# Mutating an antibody Fv against Veg protein

Target, Veg protein from Bacillota: MEKIRTLASIKKDIEGHIGERVTLKANGGRRKVLVNNGVLESVYPSIFVVRLDTDTQRTVTYSYSDVLTKTVQLVYIG

Starting Fv, with each chain numbered sequentially: VH: QVQLVQSGAEVKKPGASVKVSCKASGYTFTDDSINWVRQAPGQGLEWMGEIEIGSGETYYDEKFQGRVTMTRDTSISTAYMELSRLRSDDTAVYYCARIAGTLEFTLDYWGQGTTVTVSS VL: DIQMTQSPSFLSASVGDRVTITCRASQSVLSFLAWYQQKPEKAPKRLIYKIFFLASGVPSRFSGSGSGTEFTLTISSLQPEDFATYYCQQYYSDPLTFGQGTKLEIK

Folding the sequences together gives this model.
């Protein structure tokens, strides 16, 4: 049975993984989907930042609401 | 510098067609999409459609389906929007705008606009 | 189609005022909400994406909030250069749709 999540519990979970590698799968709206790998770099009151592994050092930012609605899904890969 | 530069103003009669160009520079043209948005005088913004530049796939708002054709020429980094069977209520400023394929999926850069006037 | 309704349609305020513009979607757009600023005779300029993230180069006096169907754009201390029309826009589903606009005049 899948546990019901809150913004606070999502934030707490993400805070526990700062510095870990993640795969992000994000709904971009419409027909757009993003899949990115990176490192969970920092957390803030309403958002978190992932530094991408790709050809340049770029970051992407998501809110905890994005996780709650499954607009972005994080998979920690170690 | 990302830049979108559009063709000049057009005056057309009802029943004619217009083709507006949008030349892109400062980024890899084929990675992103070009969207077309119009604005009638004193009115708001109306999305017309999108072309994915790499694949050439197009997506049109239903109200323009059958009258609009969006194309591109990747050799000169230029997108085109053609609107046929023009009527006076097609009088508007036509904008091209980019959606980056890897980021926020919003209209981040816009052309300067092309005024199309349809009058008898 | 998702209809976007802005209020007010017209707003007059003084330099230094705090102004708020609201935007309502006819159905949930999740977090796929952007705000654009358009000055007379110019193309729109992106201000905010995903409800509250500021686009590059946008002054911090601009902020966004809301969720689902109701959203706000706030200018905390109005400046003379903020005279413009503001549009909300959903990008949750095709067709992309904009609010009808809010014209902000500086007294």
């Amino acid at each position: 049975m899948e546990k019901i999540r809150t913004l606070a519990s999502i934030k707490k979970d993400i805070e526990g993984h700062i510095g870990e590698r993640v795969t992000l799968k994000a709904n971009g709206g419409r027909r757009k989907v993003l899949v990115n790998n990176g490192v969970l770099e920092s957390v803030y009151p309403s958002i978190f930042v992932v530094r991408l592994d790709t050809d340049t050092q770029r970051t992407v930012t998501y809110s905890y609401s994005d996780v709650l609605t499954k607009t972005v899904q994080l998979v920690y890969i170690g | 510098q990302v830049q979108l530069v559009q063709s000049g103003a057009e005056v057309k009669k009802p029943g004619a067609s217009v083709k507006v160009s949008c030349k892109a520079s400062g980024y890899t043209f084929t990675d992103d999409s070009i969207n077309w948005v119009r604005q009638a005088p004193g009115q708001g913004l109306e999305w017309m459609g999108e072309i994915e530049i790499g694949s050439g796939e197009t997506y049109y708002d239903e109200k323009f389906q059958g009258r609009v054709t969006m194309t591109r020429d990747t050799s000169i980094s230029t997108a085109y929007m053609e609107l046929s069977r023009l009527r006076s209520d097609d009088t508007a400023v036509y904008y091209c705008a980019r959606i980056a394929g890897t980021l926020e999926f919003t209209l981040d850069y816009w052309g300067q606009g092309t005024t199309v006037t349809v009058s008898s | 189609d998702i209809q976007m309704t802005q209020s007010p349609s017209f707003l007059s305020a003084s330099v230094g005022d705090r102004v708020t513009i609201t935007c309502r979607a006819s159905q949930s757009v999740l977090s796929f909400l952007a705000w654009y600023q358009q000055k007379p005779e110019k193309a729109p300029k992106r201000l905010i994406y995903k409800i509250f993230f500021l686009a590059s180069g946008v002054p911090s006096r601009f902020s966004g909030s809301g969720s689902g169907t109701e959203f706000t754009l706030t200018i905390s201390s109005l400046q003379p250069e903020d005279f413009a029309t503001y549009y909300c826009q959903q990008y949750y589903s095709d067709p992309l749709t904009f609010g009808q606009g809010t014209k902000l005049e500086i007294k």

All structures and binding effects here were computed, not measured.

## Mutant 1

Following heavy Y59Q + light K50W, the Fv was predicted to bind less tightly than its parent, the starting design. Heavy Y59 had rested against target R31, and light K50 had formed a salt bridge with target D66. The mutant could not be placed reliably. Tryptophan cannot replace that charge pair, a plausible cost, although either mutation could have been responsible.

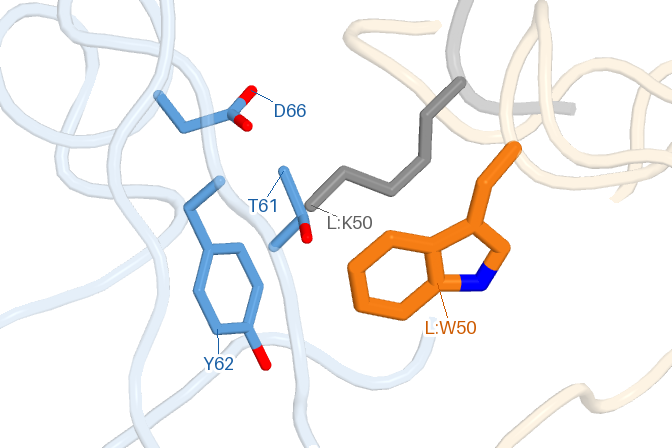
Light K50W near target T61, Y62 and D66, with the old side chain gray, the new one orange and target residues blue. Throughout, dashed lines are the polar contacts of just the one model drawn; the text follows the consensus of the predictions, so the two can differ.

## Mutant 2

The heavy L103R + E104Q mutant showed essentially unchanged predicted binding and was not kept. Heavy L103 had only grazed target L34 and R58, so there was probably little to lose. The arginine brought a like charge near target R58, and neither residue at heavy 104 made a lasting contact.

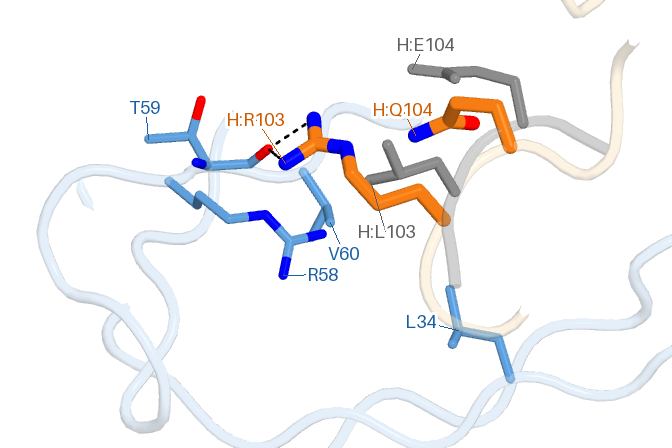
Heavy L103R + E104Q near target L34, R58, T59 and V60.

## Mutant 3

After light F32R + F53A, the modelled Fv held the target more loosely than the parent did. Light F32 had lain across target N27, G28, G29 and T71, and light F53 against target I47, T61 and Y62. No dependable pose emerged. Glycines leave backbone exposed for a flat ring to cover, and alanine fills little space, so packing may have suffered at both sites.

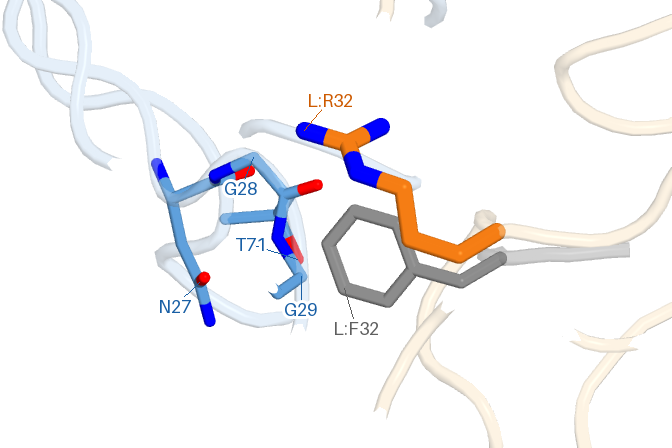
Light F32R, overlaid on the parent's pose, with target N27, G28, G29 and T71.

## Mutant 4

In the heavy F105E + light F32Y mutant, predicted recognition of the target was poorer. Heavy F105 had packed against target G28, K32 and L34. Replacing that ring with a carboxylate seemed more disruptive than adding a hydroxyl to light F32, but the pose was uncertain and the effects could not be separated.

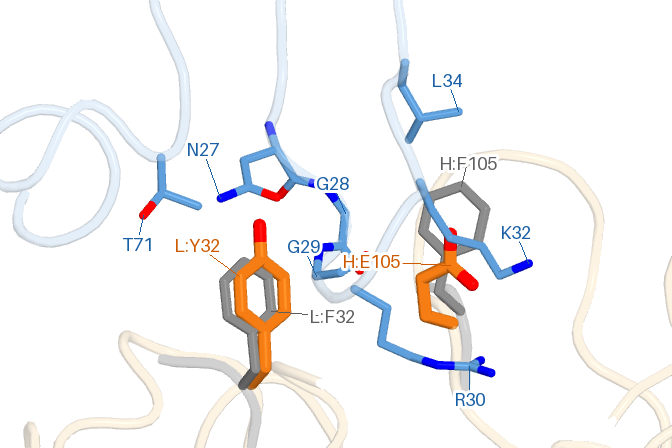
Heavy F105E + light F32Y, overlaid on the parent's pose, near target N27, G28, K32 and L34.

## Mutant 5

Following light F52Q + D94Y, the Fv was expected to bind less tightly. In the parent, light F52 met target I47 and S63, while light D94 formed salt bridges with target R30 and R31. The mutant had no convincing pose, perhaps because it gave up both hydrophobic surface and an acid facing the basic loop.

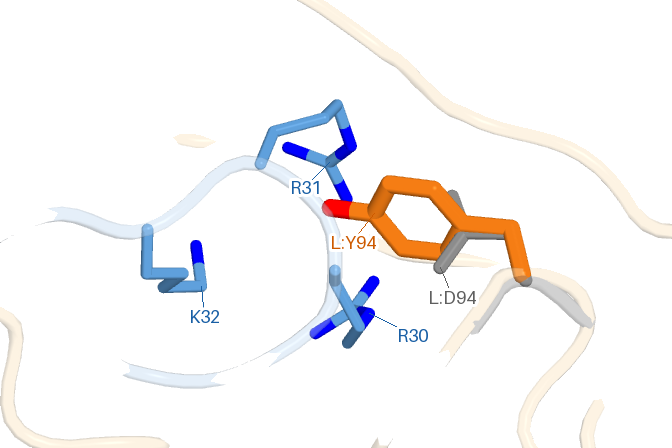
Light D94Y, overlaid on the parent's pose, with target R30, R31 and K32.

## Mutant 6

The heavy L103Y + light F32Y mutant showed about the same computed binding, and the parent stayed. Heavy Y103 leaned on target V60. Light Y32 preserved the ring's packing and added a hydrogen bond to the backbone of target N27, without net benefit. This tolerance pointed to heavy F105E as the likelier problem in mutant 4.

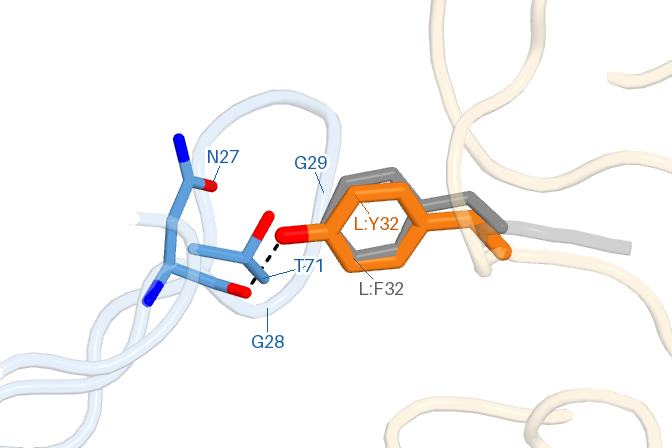
Light F32Y with target N27, G28, G29 and T71.

## Mutant 7

After heavy Y59E + light F53I, the modelled Fv held on about as tightly as the parent, which was retained. Light I53 covered target I47, T61 and Y62 as the ring had. Heavy E59 lost touch with target R31, which also lost its salt bridges to heavy E50, heavy E52 and light D94. Heavy T102 gained a backbone hydrogen bond with target N36. Gains and losses may have cancelled.

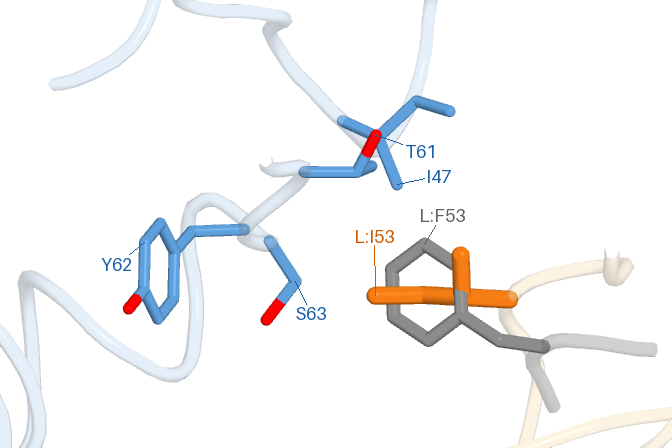
Light F53I with target I47, T61, Y62 and S63.

## Mutant 8

In the light F32N + S93E mutant, recognition was predicted to be poorer. Light S93 had only brushed target R30, whereas light F32 had covered the target's N27–G29 stretch. Losing the ring was therefore the more plausible cause, though no trustworthy pose was available to check.

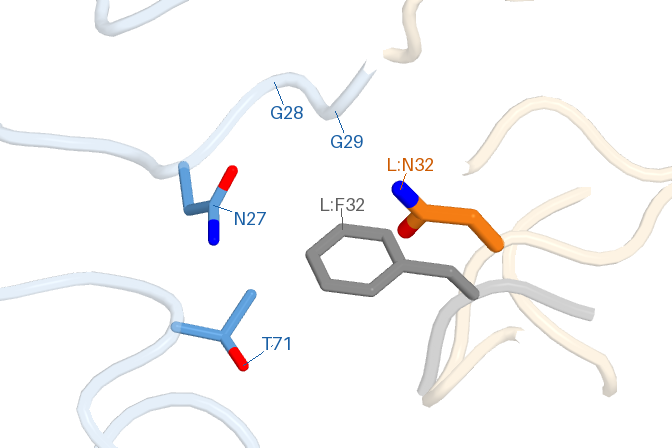
Light F32N with target N27, G28, G29 and T71.

## Mutant 9

Following light F32Y + L96W, the Fv was predicted to bind less tightly. Light L96 had sat against target R30, and the mutant's placement was unresolved. Since light F32Y had been tolerated in mutant 6, the bulky tryptophan may have crowded that arginine.

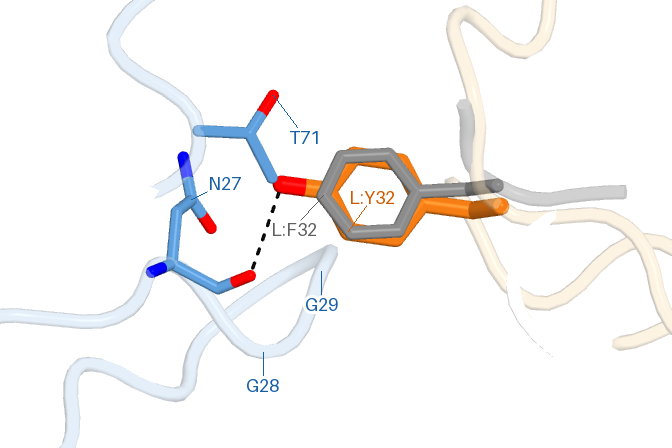
Light F32Y beside target N27, G28, G29 and T71.

## Mutant 10

The light S31L + F32K mutant showed reduced binding in the prediction. Leucine could not supply the hydrogen bond from light S31 to target D66, and lysine lacked the flat face of light F32. With no reliable pose, either loss remained a possible explanation.

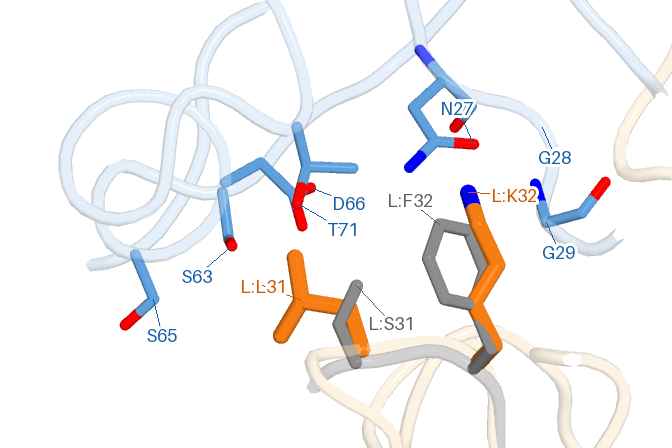
Light S31L + F32K, overlaid on the parent's pose, near target N27, G28, G29 and D66.

## Mutant 11

After heavy L103G + E104Q, the modelled Fv held the target more tightly, and it became the new parent. Heavy G103 made only glancing contact, but heavy Q104 now hydrogen-bonded to the backbone of target T61. Heavy T102 and F105 gained packing against target L34 and V33 respectively, while light S31 lost its bond to target D66. The same glutamine had found no partner beside arginine in mutant 2, so glycine's flexibility may have let CDR-H3 settle against the target strand.

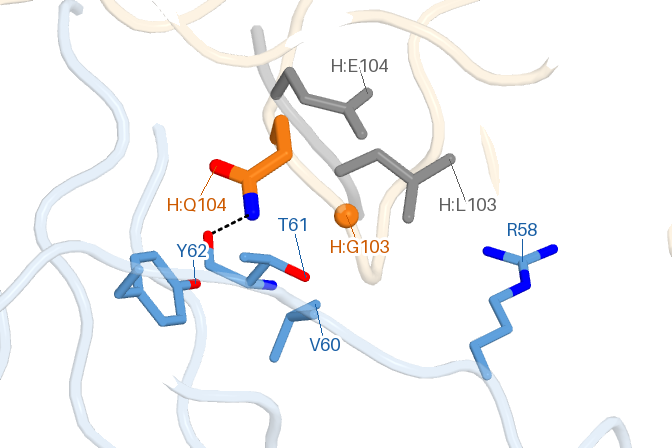
Heavy L103G + E104Q with target R58, V60, T61 and Y62.

## Mutant 12

In the heavy G103R + F105E mutant, predicted recognition was far poorer than in the new parent. The ring of heavy F105 had contacted target G28, K32, V33 and L34, and no credible pose was found for the mutant. Lost packing would fit mutant 4 as well, and replacing the glycine may also have restricted the loop.

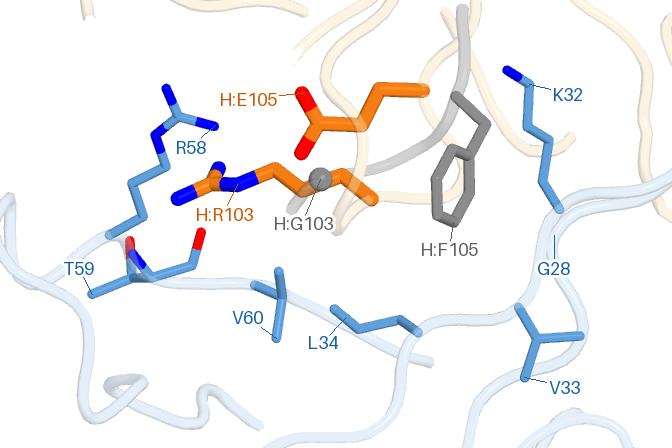
Heavy G103R + F105E, overlaid on the parent's pose, near target K32, L34, R58 and V60.

## Mutant 13

Following heavy R98W + light F52Y, the Fv was expected to bind less tightly. Tryptophan removed a like charge near target R58 but made no stable contact, and light Y52, much like the phenylalanine in this parent, only skimmed the surface. The heavy E52 salt bridge to target K32 and heavy T102 packing against target L34 disappeared, suggesting that heavy R98 might support the neighbouring loop structure.

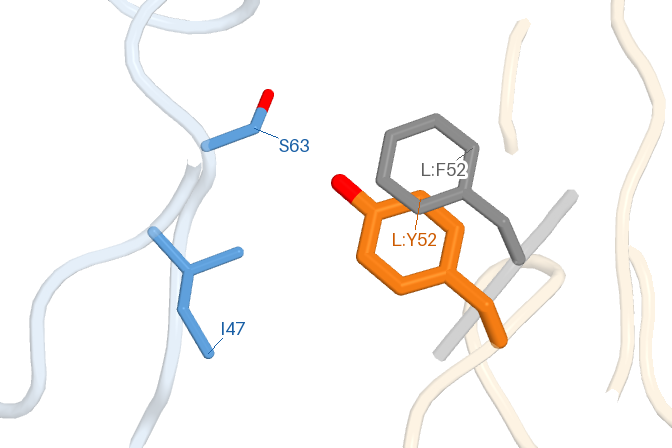
Light F52Y with target I47 and S63.

## Mutant 14

The light F53I + S93R mutant showed greatly improved predicted binding and became the parent. Light I53 kept the packing against target I47, T61 and Y62, and light R93, like the serine, hardly reached target R30. Heavy Q104 gained contact with target V60. These modest changes did not explain so large a gain, and neither mutation could be credited alone.

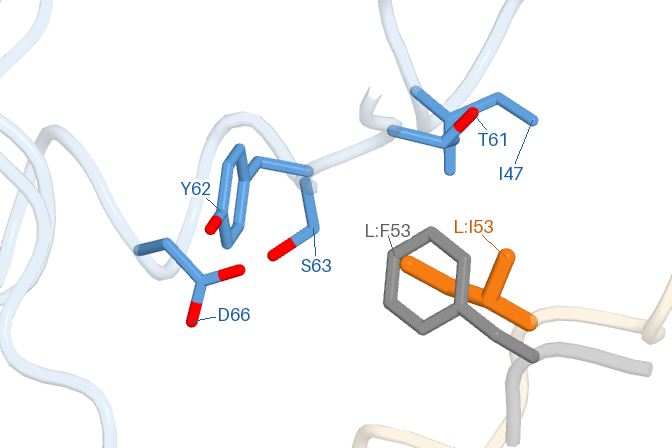
Light F53I with target I47, T61, Y62, S63 and D66.

## Mutant 15

After heavy G101E + light Y49F, the modelled Fv held on more tightly, and both mutations were carried forward. Heavy G101 had scarcely met the target, whereas the glutamate lay along target K32 and formed a salt bridge with it. Light 49, a framework position, stayed at the fringe of target T61. Light K50 gained packing against target Y62, and heavy F105 lost target V33. The new charge pair was the likeliest contributor, though it was not tested alone.

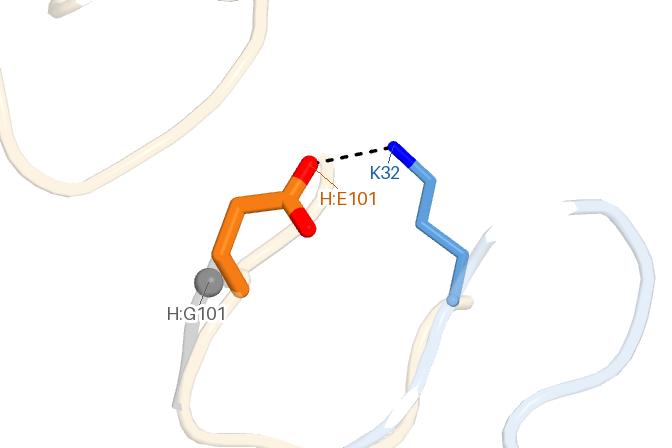
Heavy G101E with target K32.

## Mutant 16

In the heavy T102E + light R93G mutant, computed recognition was far poorer. Heavy T102 had nestled against target L34 and T54 and hydrogen-bonded to target R58. Glutamate only grazed that arginine despite its opposite charge, and the heavy D32 salt bridge to it vanished. Heavy E101 traded packing on target K32 for contacts with target L34 and N36. The compact threonine probably fitted better, although losing light R93 may also have mattered.

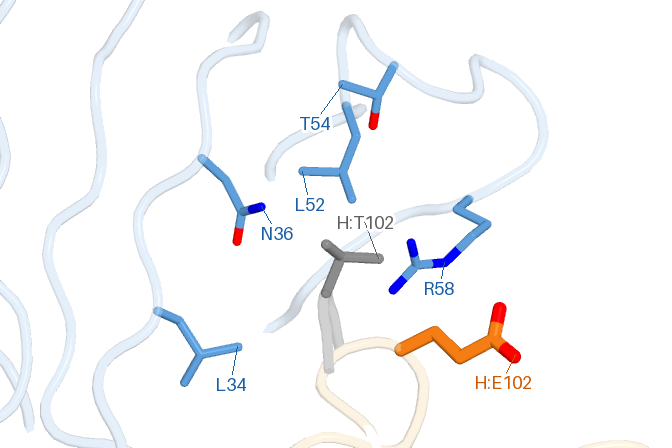
Heavy T102E with target L34, N36, T54 and R58.

## Mutant 17

Following heavy Q104E + light I53F, the Fv was predicted to bind much less tightly. Heavy 104 lost its contacts with target V60 and the T61 backbone, possibly because glutamate lacks the amide's hydrogen-bond donor and is costly to bury. Light F53 touched the same residues as isoleucine, but light F52 lost its packing against target I47 and S63, and heavy D32 its bridge to target R58. Either reversion could have contributed.

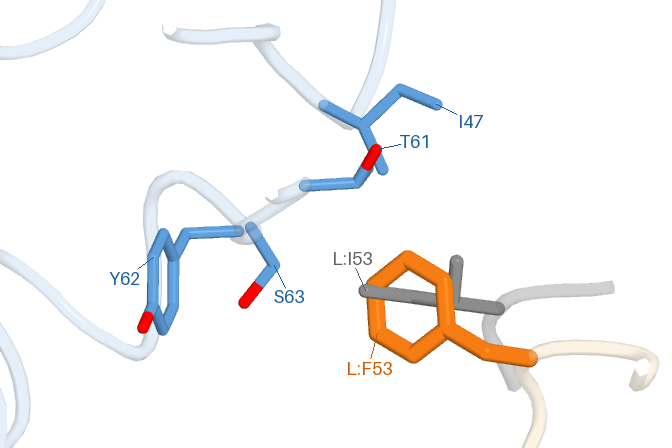
Light I53F with target I47, T61, Y62 and S63.

## Mutant 18

The heavy Q104L + light Y92D mutant showed sharply reduced predicted binding. Leucine could not hydrogen-bond to target T61 through its side chain. Nearby, heavy T102 lost its bond to target R58 and its packing against target L34, and heavy E101 no longer lay along target K32. Light D92 kept the backbone-to-backbone bond with target R30, so the contacts implicated CDR-H3 without excluding a role for the lost tyrosine.

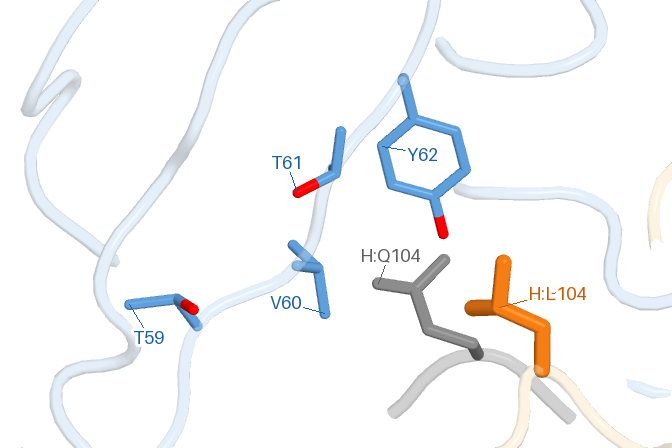
Heavy Q104L with target T59, V60, T61 and Y62.

## Final design

The best design carried heavy G101E + L103G + E104Q and light Y49F + F53I + S93R, from mutants 11, 14 and 15. It was predicted to bind far better than the start, with a confidently modelled interface.

Final sequence: VH: QVQLVQSGAEVKKPGASVKVSCKASGYTFTDDSINWVRQAPGQGLEWMGEIEIGSGETYYDEKFQGRVTMTRDTSISTAYMELSRLRSDDTAVYYCARIAETGQFTLDYWGQGTTVTVSS VL: DIQMTQSPSFLSASVGDRVTITCRASQSVLSFLAWYQQKPEKAPKRLIFKIFILASGVPSRFSGSGSGTEFTLTISSLQPEDFATYYCQQYYRDPLTFGQGTKLEIK

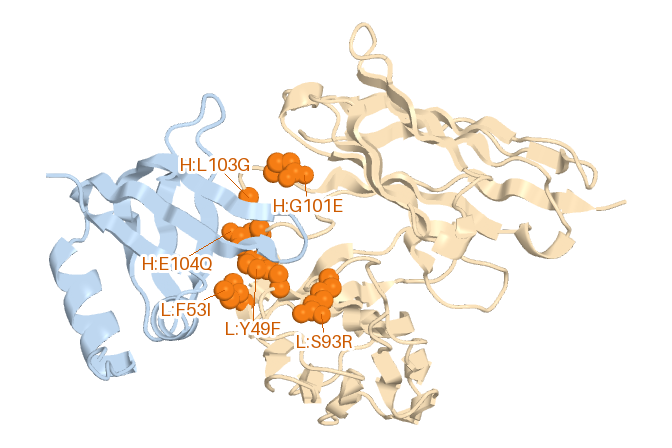
The final complex, with the target pale blue, the Fv pale orange and side chains that differ from the start as orange spheres.

## What the predictions favored

The favored designs met the target's basic R30–K32 stretch with acids at heavy 50, 52 and 101 and light 94. Heavy D32 paired with target R58, and light K50 with target D66. Aromatic rings at light 32 and heavy 105 covered the surface around target G28, while light F52 and I53 supplied hydrophobic packing around target I47.

In CDR-H3, the predictions favored a compact threonine at heavy 102, glycine at heavy 103 and a neutral amide at heavy 104 to reach the backbone of target T61. Light I53 and R93 were favored as a pair, for reasons the contacts left unclear.

Because mutations came in pairs, the cautions were inferences. The predictions argued against removing the rings at light 32 and heavy 105, enlarging light 96, or replacing light K50, light D94 or heavy R98 with aromatics. They also disfavored acids at heavy 102, 104 and 105, where fit and hydrogen bonding appeared to matter more than the target's nearby positive charge.